Designing a minibinder against ribosomal protein bL27

A phenylalanine sits on a strand of our target, the bacterial large ribosomal subunit protein bL27, offering its aromatic ring to an 83-residue helical minibinder. We follow that binder through rounds of changes, each made on the best design so far, which we call the template. Every complex here is a computed model, and every outcome is a prediction drawn from those models rather than a measurement.

Here is the target: MGRKKQGNGRDSNSKRLGTKIFDGQFVKPGNIIVRQRGTKILPGRGTKIGKDYTIYSVVEGIVKFTKRNGRSVANVLPLKDDKVRAFNS

And here is the starting binder: DMSLEEALRILQRNVDRFIAQGKISENDPHVQELRRRMQQRDFEGIIEVLFAFYKASGGDERSAARILLIIALILLDELEASQ

At the outset, the binder's first helix lies against target residues Phe22 to Gln25. Its fourth helix covers the target's Phe26, Ile62, Leu77 to Lys80, Lys83 and Phe87.

We begin with p.Arg17Tyr, in the first helix, where the arginine rests against the target's Phe22 and Gln25. The change is predicted to be advantageous, and it enters the template. Tyr17 keeps only the Phe22 contact, binder Asn14 now also meets that ring, and binder Arg13 loses its hydrogen bond to the backbone of target Asp23. Pairing one aromatic ring with another may explain the gain.

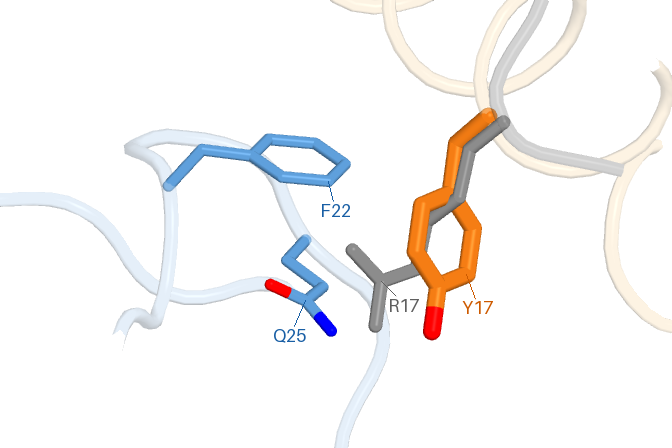
Here is p.Arg17Tyr, with the old side chain in gray, the new one in orange, and target residues Phe22 and Gln25 in blue. Each close-up shows one of several predicted models, with close polar atoms joined by dashes; the description keeps to bonds found in a majority of the models.

Round two is p.Leu69Glu, replacing a fourth-helix leucine that touches the target's Phe87. It ranks far worse. The binder shifts, Glu69 only grazes target Arg85, and binder Ile70 and Leu73 both lose Phe87. A carboxylate is probably a poor substitute for a hydrocarbon beside that nonpolar ring.

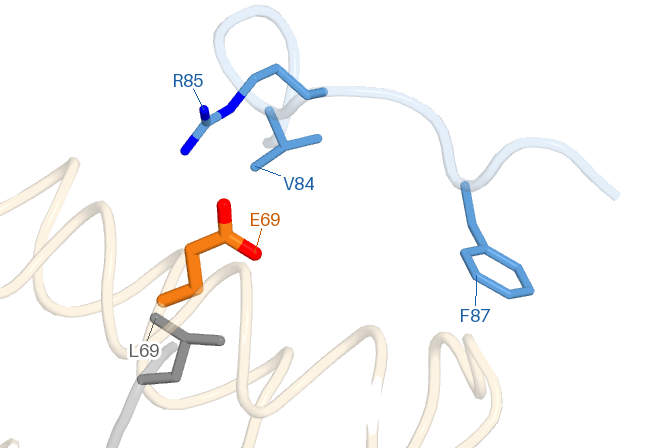
The change p.Leu69Glu is shown with target Val84, Arg85 and Phe87.

Next comes p.Leu69Ile/p.Leu73Tyr. Both leucines contact the target's Phe87, and Leu73 also reaches target Leu79. The pair underperforms badly in silico. Ile69 has no lasting partner, while Tyr73 lies against target Lys83, which loses its packing with binder Asp77. Uncovering Phe87 is again a plausible cause, though we cannot divide the blame between the changes.

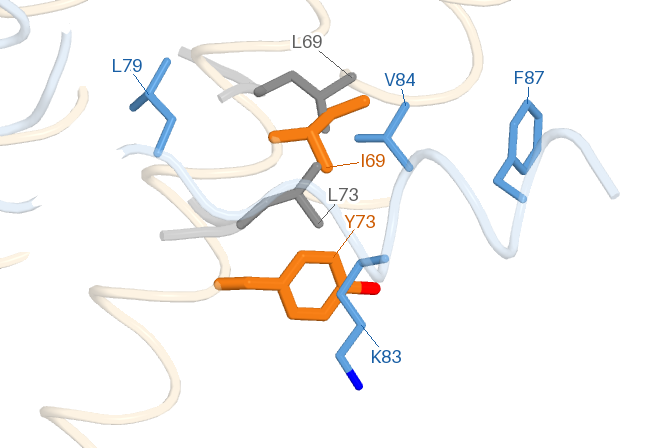
The pair p.Leu69Ile/p.Leu73Tyr appears with target Leu79, Lys83, Val84 and Phe87.

Round four is p.Asn14Ser/p.Ile74Trp. Asn14 touches target Phe22 and hydrogen-bonds to the backbone of Gly24, while Ile74 nestles among the target's Gly61, Ile62, Leu77, Pro78 and Leu79. This design is predicted to bind far worse. The model cannot place it reliably, so we have no new contacts to read. Tryptophan may be too large for that niche, serine too short for the hydrogen bond, or both.

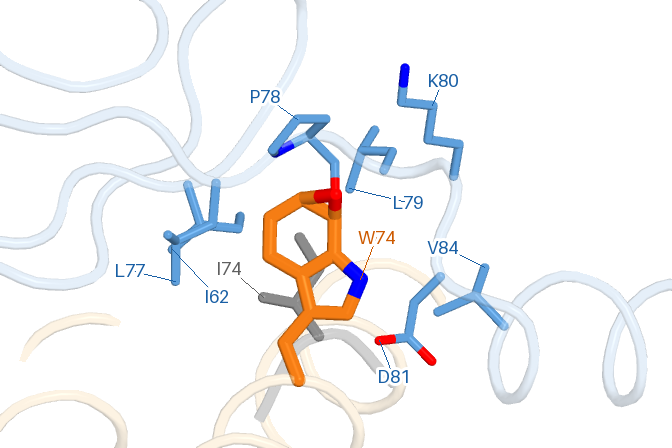
Here p.Ile74Trp is drawn among target Ile62, Leu77 to Asp81, and Val84.

Now consider p.Ile67Pro/p.Ile71Val, in the fourth helix. Both isoleucines lean on the target's Phe26, and Ile71 also meets its Ile62. The pair outperforms the template in silico, and both changes are carried forward. The smaller residues keep those partners, although binder Leu75 eases away from Ile62. In the first helix, Asn14 gains a hydrogen bond to the Phe26 backbone, Phe18 reaches that same target residue, and Tyr17 meets target Gln25. Proline usually strains a helix, but less bulk here may let the first helix settle closer. Neither change can take the credit alone.

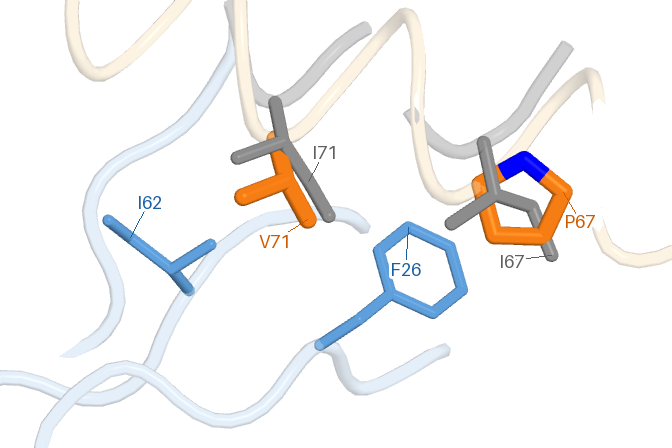
The pair p.Ile67Pro/p.Ile71Val is shown beside target Phe26 and Ile62.

Round six brings p.Tyr17His/p.Gln39Glu. Tyr17 lies against target Phe22 and Gln25, whereas Gln39, in the second helix, has no regular contact with the target. The pair is predicted to be tolerated, with no clear gain, so the template stands. His17 keeps both partners and adds a hydrogen bond to Gln25, and Glu39 stays out of the interface. Histidine's flat ring seems able to stand in for tyrosine's.

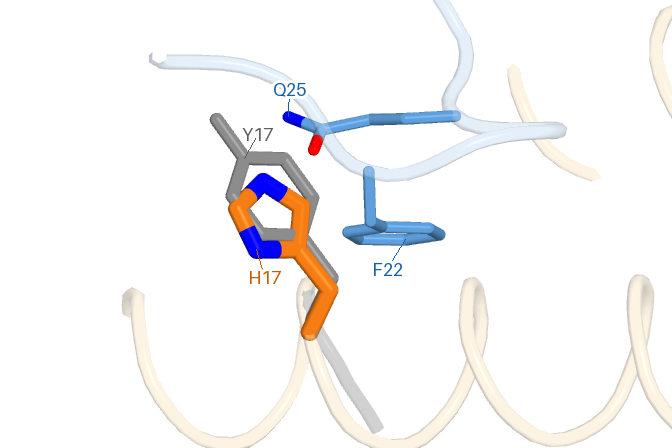
The change p.Tyr17His appears with target Phe22 and Gln25.

With p.Phe43Trp we move to a third-helix residue that does not engage the target. The design ranks about the same and is not kept. Trp43 also finds no target partner, and although binder Leu75 regains its contact with target Ile62, that apparently adds little.

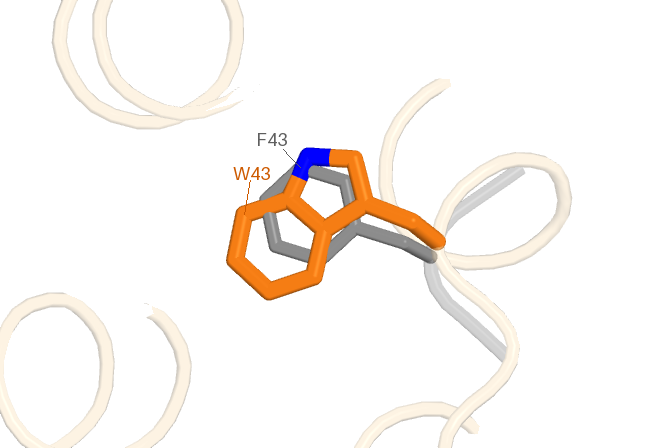
Here is p.Phe43Trp, with no target residue near enough to draw.

Round eight is p.Pro67Leu/p.Ile74Leu. Pro67 touches target Phe26, and Ile74 fills its niche between target Gly61, Ile62 and Leu77 to Leu79. The pair is predicted to be severely damaging. Leu67 still touches Phe26, but Leu74 retains only Ile62 and Leu79. Binder Asn14 and Phe18 lose their hold on Phe26, and a salt bridge from binder Arg66 to target Glu60 disappears. Extra bulk at 67 may push the first helix away, while leucine, branching farther from the backbone than isoleucine, may fit the niche less well.

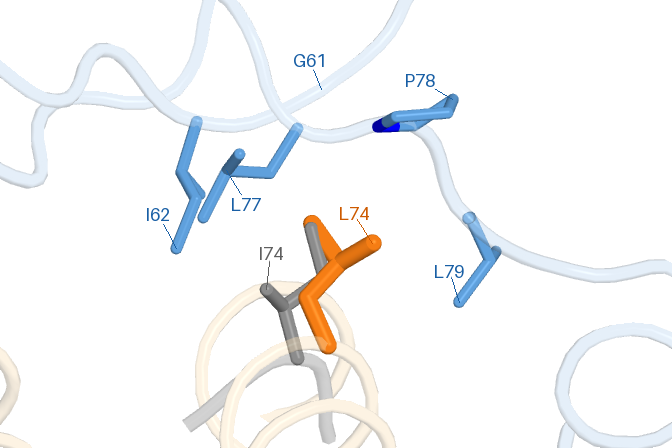
The change p.Ile74Leu is drawn with target Gly61, Ile62, Leu77, Pro78 and Leu79.

Then we have p.Pro67Gln/p.Leu75Phe, replacing the proline against target Phe26 and a leucine that only brushes target Ile62. The result ranks far worse. Gln67 still meets Phe26 and Phe75 presses on Ile62, but binder Glu78 loses target Leu77. A longer, polar residue at 67 or a bulky ring at 75 could disturb the fit, though these modest contact differences hardly explain so large a drop.

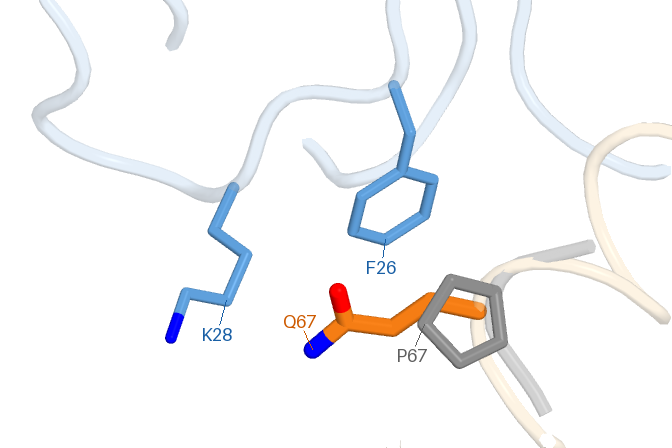
Here p.Pro67Gln is shown with target Phe26 and Lys28.

Round ten, p.Ser3Thr, alters a loop residue near the binder's amino terminus that has no target partner. It is expected neither to help nor to hurt, and the template keeps serine. Threonine also stays clear of the target, so its extra methyl group probably matters little.

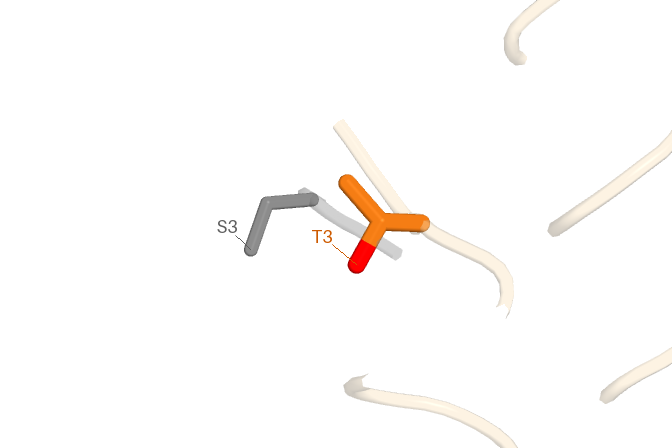
The change p.Ser3Thr is shown, with no target residue close enough to include.

Next is p.Ile10Thr/p.Leu75Phe. Ile10, in the first helix, covers target Gly24, and Leu75 skims target Ile62. This design is predicted to bind worse. Thr10 remains on Gly24, and Phe75 again makes fuller contact with Ile62. Threonine may offer too little nonpolar surface to cover the glycine. Phe75 is also suspect, since both designs carrying it fall behind, but neither tests it alone.

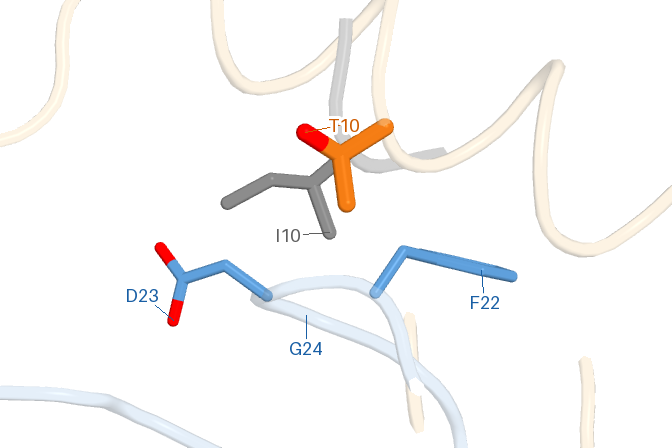
Here p.Ile10Thr appears beside target Phe22, Asp23 and Gly24.

Round twelve is p.Arg66Glu/p.Val71Ile. Arg66 forms the salt bridge with target Glu60 and lies along Phe87, while Val71 touches target Phe26 and Ile62. The pair is expected to hurt a great deal. Ile71 keeps the valine's partners, but Glu66 loses both of the arginine's. Putting a negative charge near Glu60 is a likely cause, although the restored bulk at 71 may contribute.

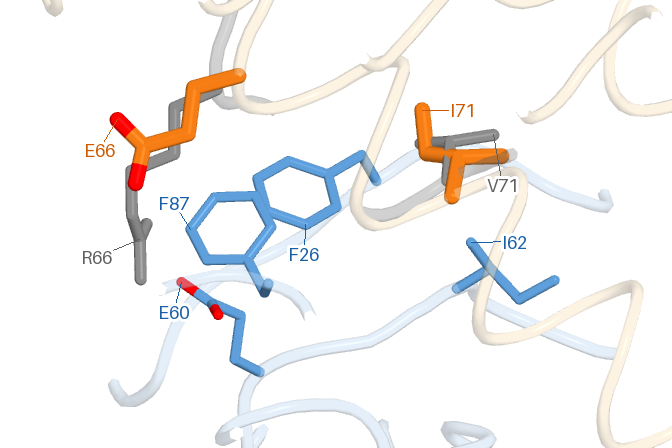
The pair p.Arg66Glu/p.Val71Ile is drawn with target Phe26, Glu60, Ile62 and Phe87.

Back in the first helix, p.Tyr17His/p.Phe18Lys replaces the tyrosine on target Phe22 and Gln25 and the phenylalanine on target Phe26. It ranks about level with the template, which stays. His17 touches only Phe22 this time, and Lys18 makes no persistent contact. This suggests that the contact between binder Phe18 and target Phe26 is dispensable.

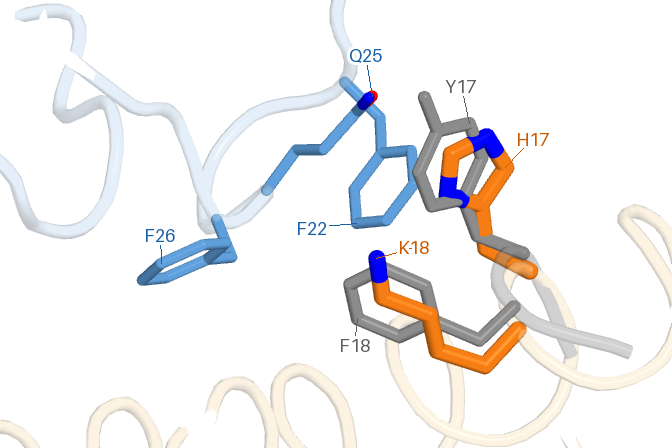
The pair p.Tyr17His/p.Phe18Lys appears with target Phe22, Gln25 and Phe26.

Round fourteen, p.Asp77Tyr, replaces a fourth-helix aspartate that touches target Lys80 and Lys83 and forms a salt bridge with the latter. It is predicted to be tolerated, but brings no advantage and is set aside. Tyr77 contacts only Lys80. Salt bridges open to water often contribute little, which may be the case here.

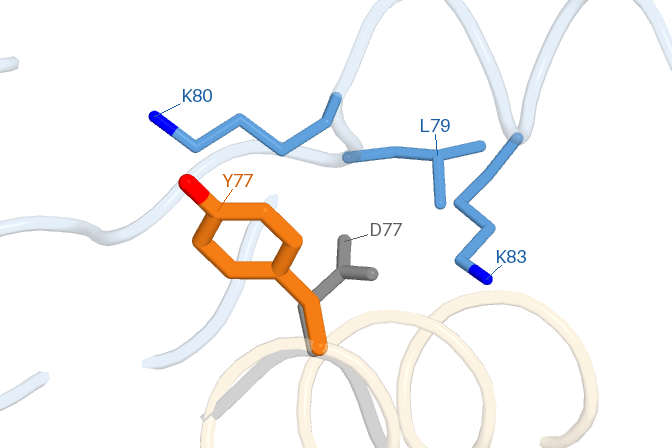
The change p.Asp77Tyr is shown with target Leu79, Lys80 and Lys83.

With p.Ile46Val we shorten a third-helix residue outside the interface. The design performs much like the template in silico and is not adopted. Val46 likewise has no target partner, and the binder seems to absorb the loss of a methyl group.

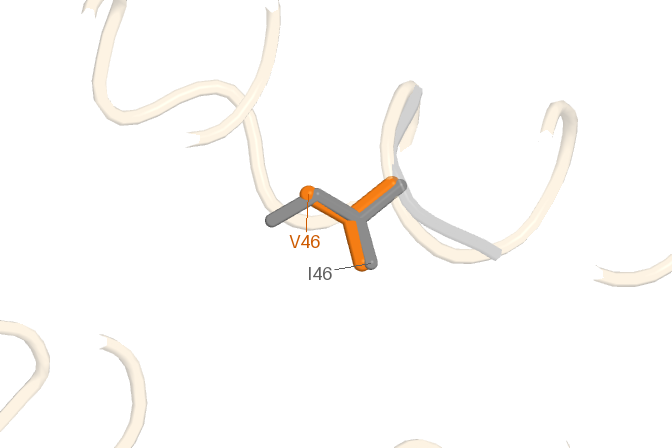
Here is p.Ile46Val, with no target residue within drawing distance.

Round sixteen is p.Phe51Tyr, at a third-helix ring in glancing contact with target Phe87. It ranks about the same, leaving the template unchanged. Tyr51 has no consistent contact with the target, so that light touch was probably worth little.

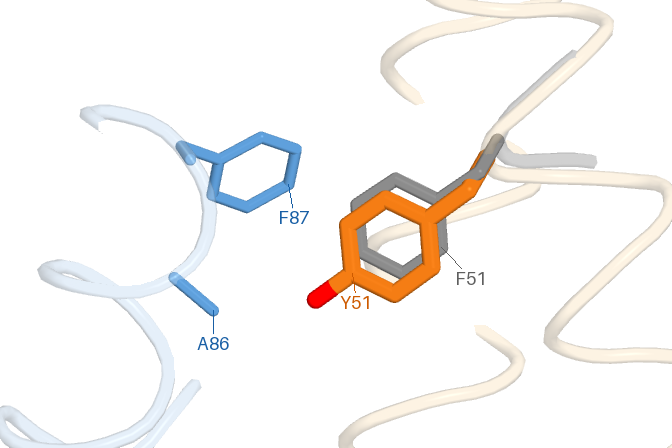
The change p.Phe51Tyr is drawn beside target Ala86 and Phe87.

The best design overall is therefore the one from round five, carrying p.Arg17Tyr/p.Ile67Pro/p.Ile71Val. It ranks far better than the start, and its interface is modelled with confidence.

Here is its sequence: DMSLEEALRILQRNVDYFIAQGKISENDPHVQELRRRMQQRDFEGIIEVLFAFYKASGGDERSAARPLLIVALILLDELEASQ

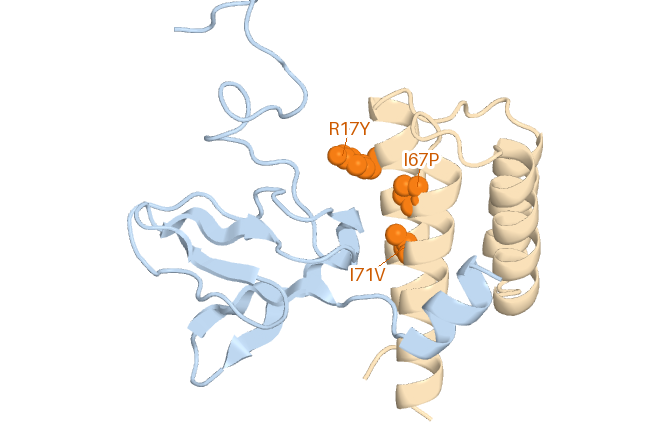
The whole final complex shows the target in pale blue and the binder in pale orange, with side chains that differ from the start as orange spheres.

So what does this target want? The predictions favor a closely fitted, largely nonpolar face on the binder's fourth helix. That means compact residues, proline at 67 together with valine at 71, over target Phe26 and Ile62, and isoleucine at 74 in the neighboring niche. It also means leucine at 69 against target Phe87, leucine at 73 by target Leu79, and arginine at 66 opposite target Glu60. On the first helix, they favor a ring at 17 against target Phe22, with Ile10 covering target Gly24 and Asn14 bonding to the target's backbone. Many of these preferences rest on paired changes and remain tentative.

The predictions argue against acidic residues at binder positions 66 and 69 and, with the same caution, against longer side chains at 67, aromatic rings at 73 to 75, and even leucine at 74. They leave more freedom at binder positions 3, 18, 39, 43, 46, 51 and 77, where the changes tried make little computed difference.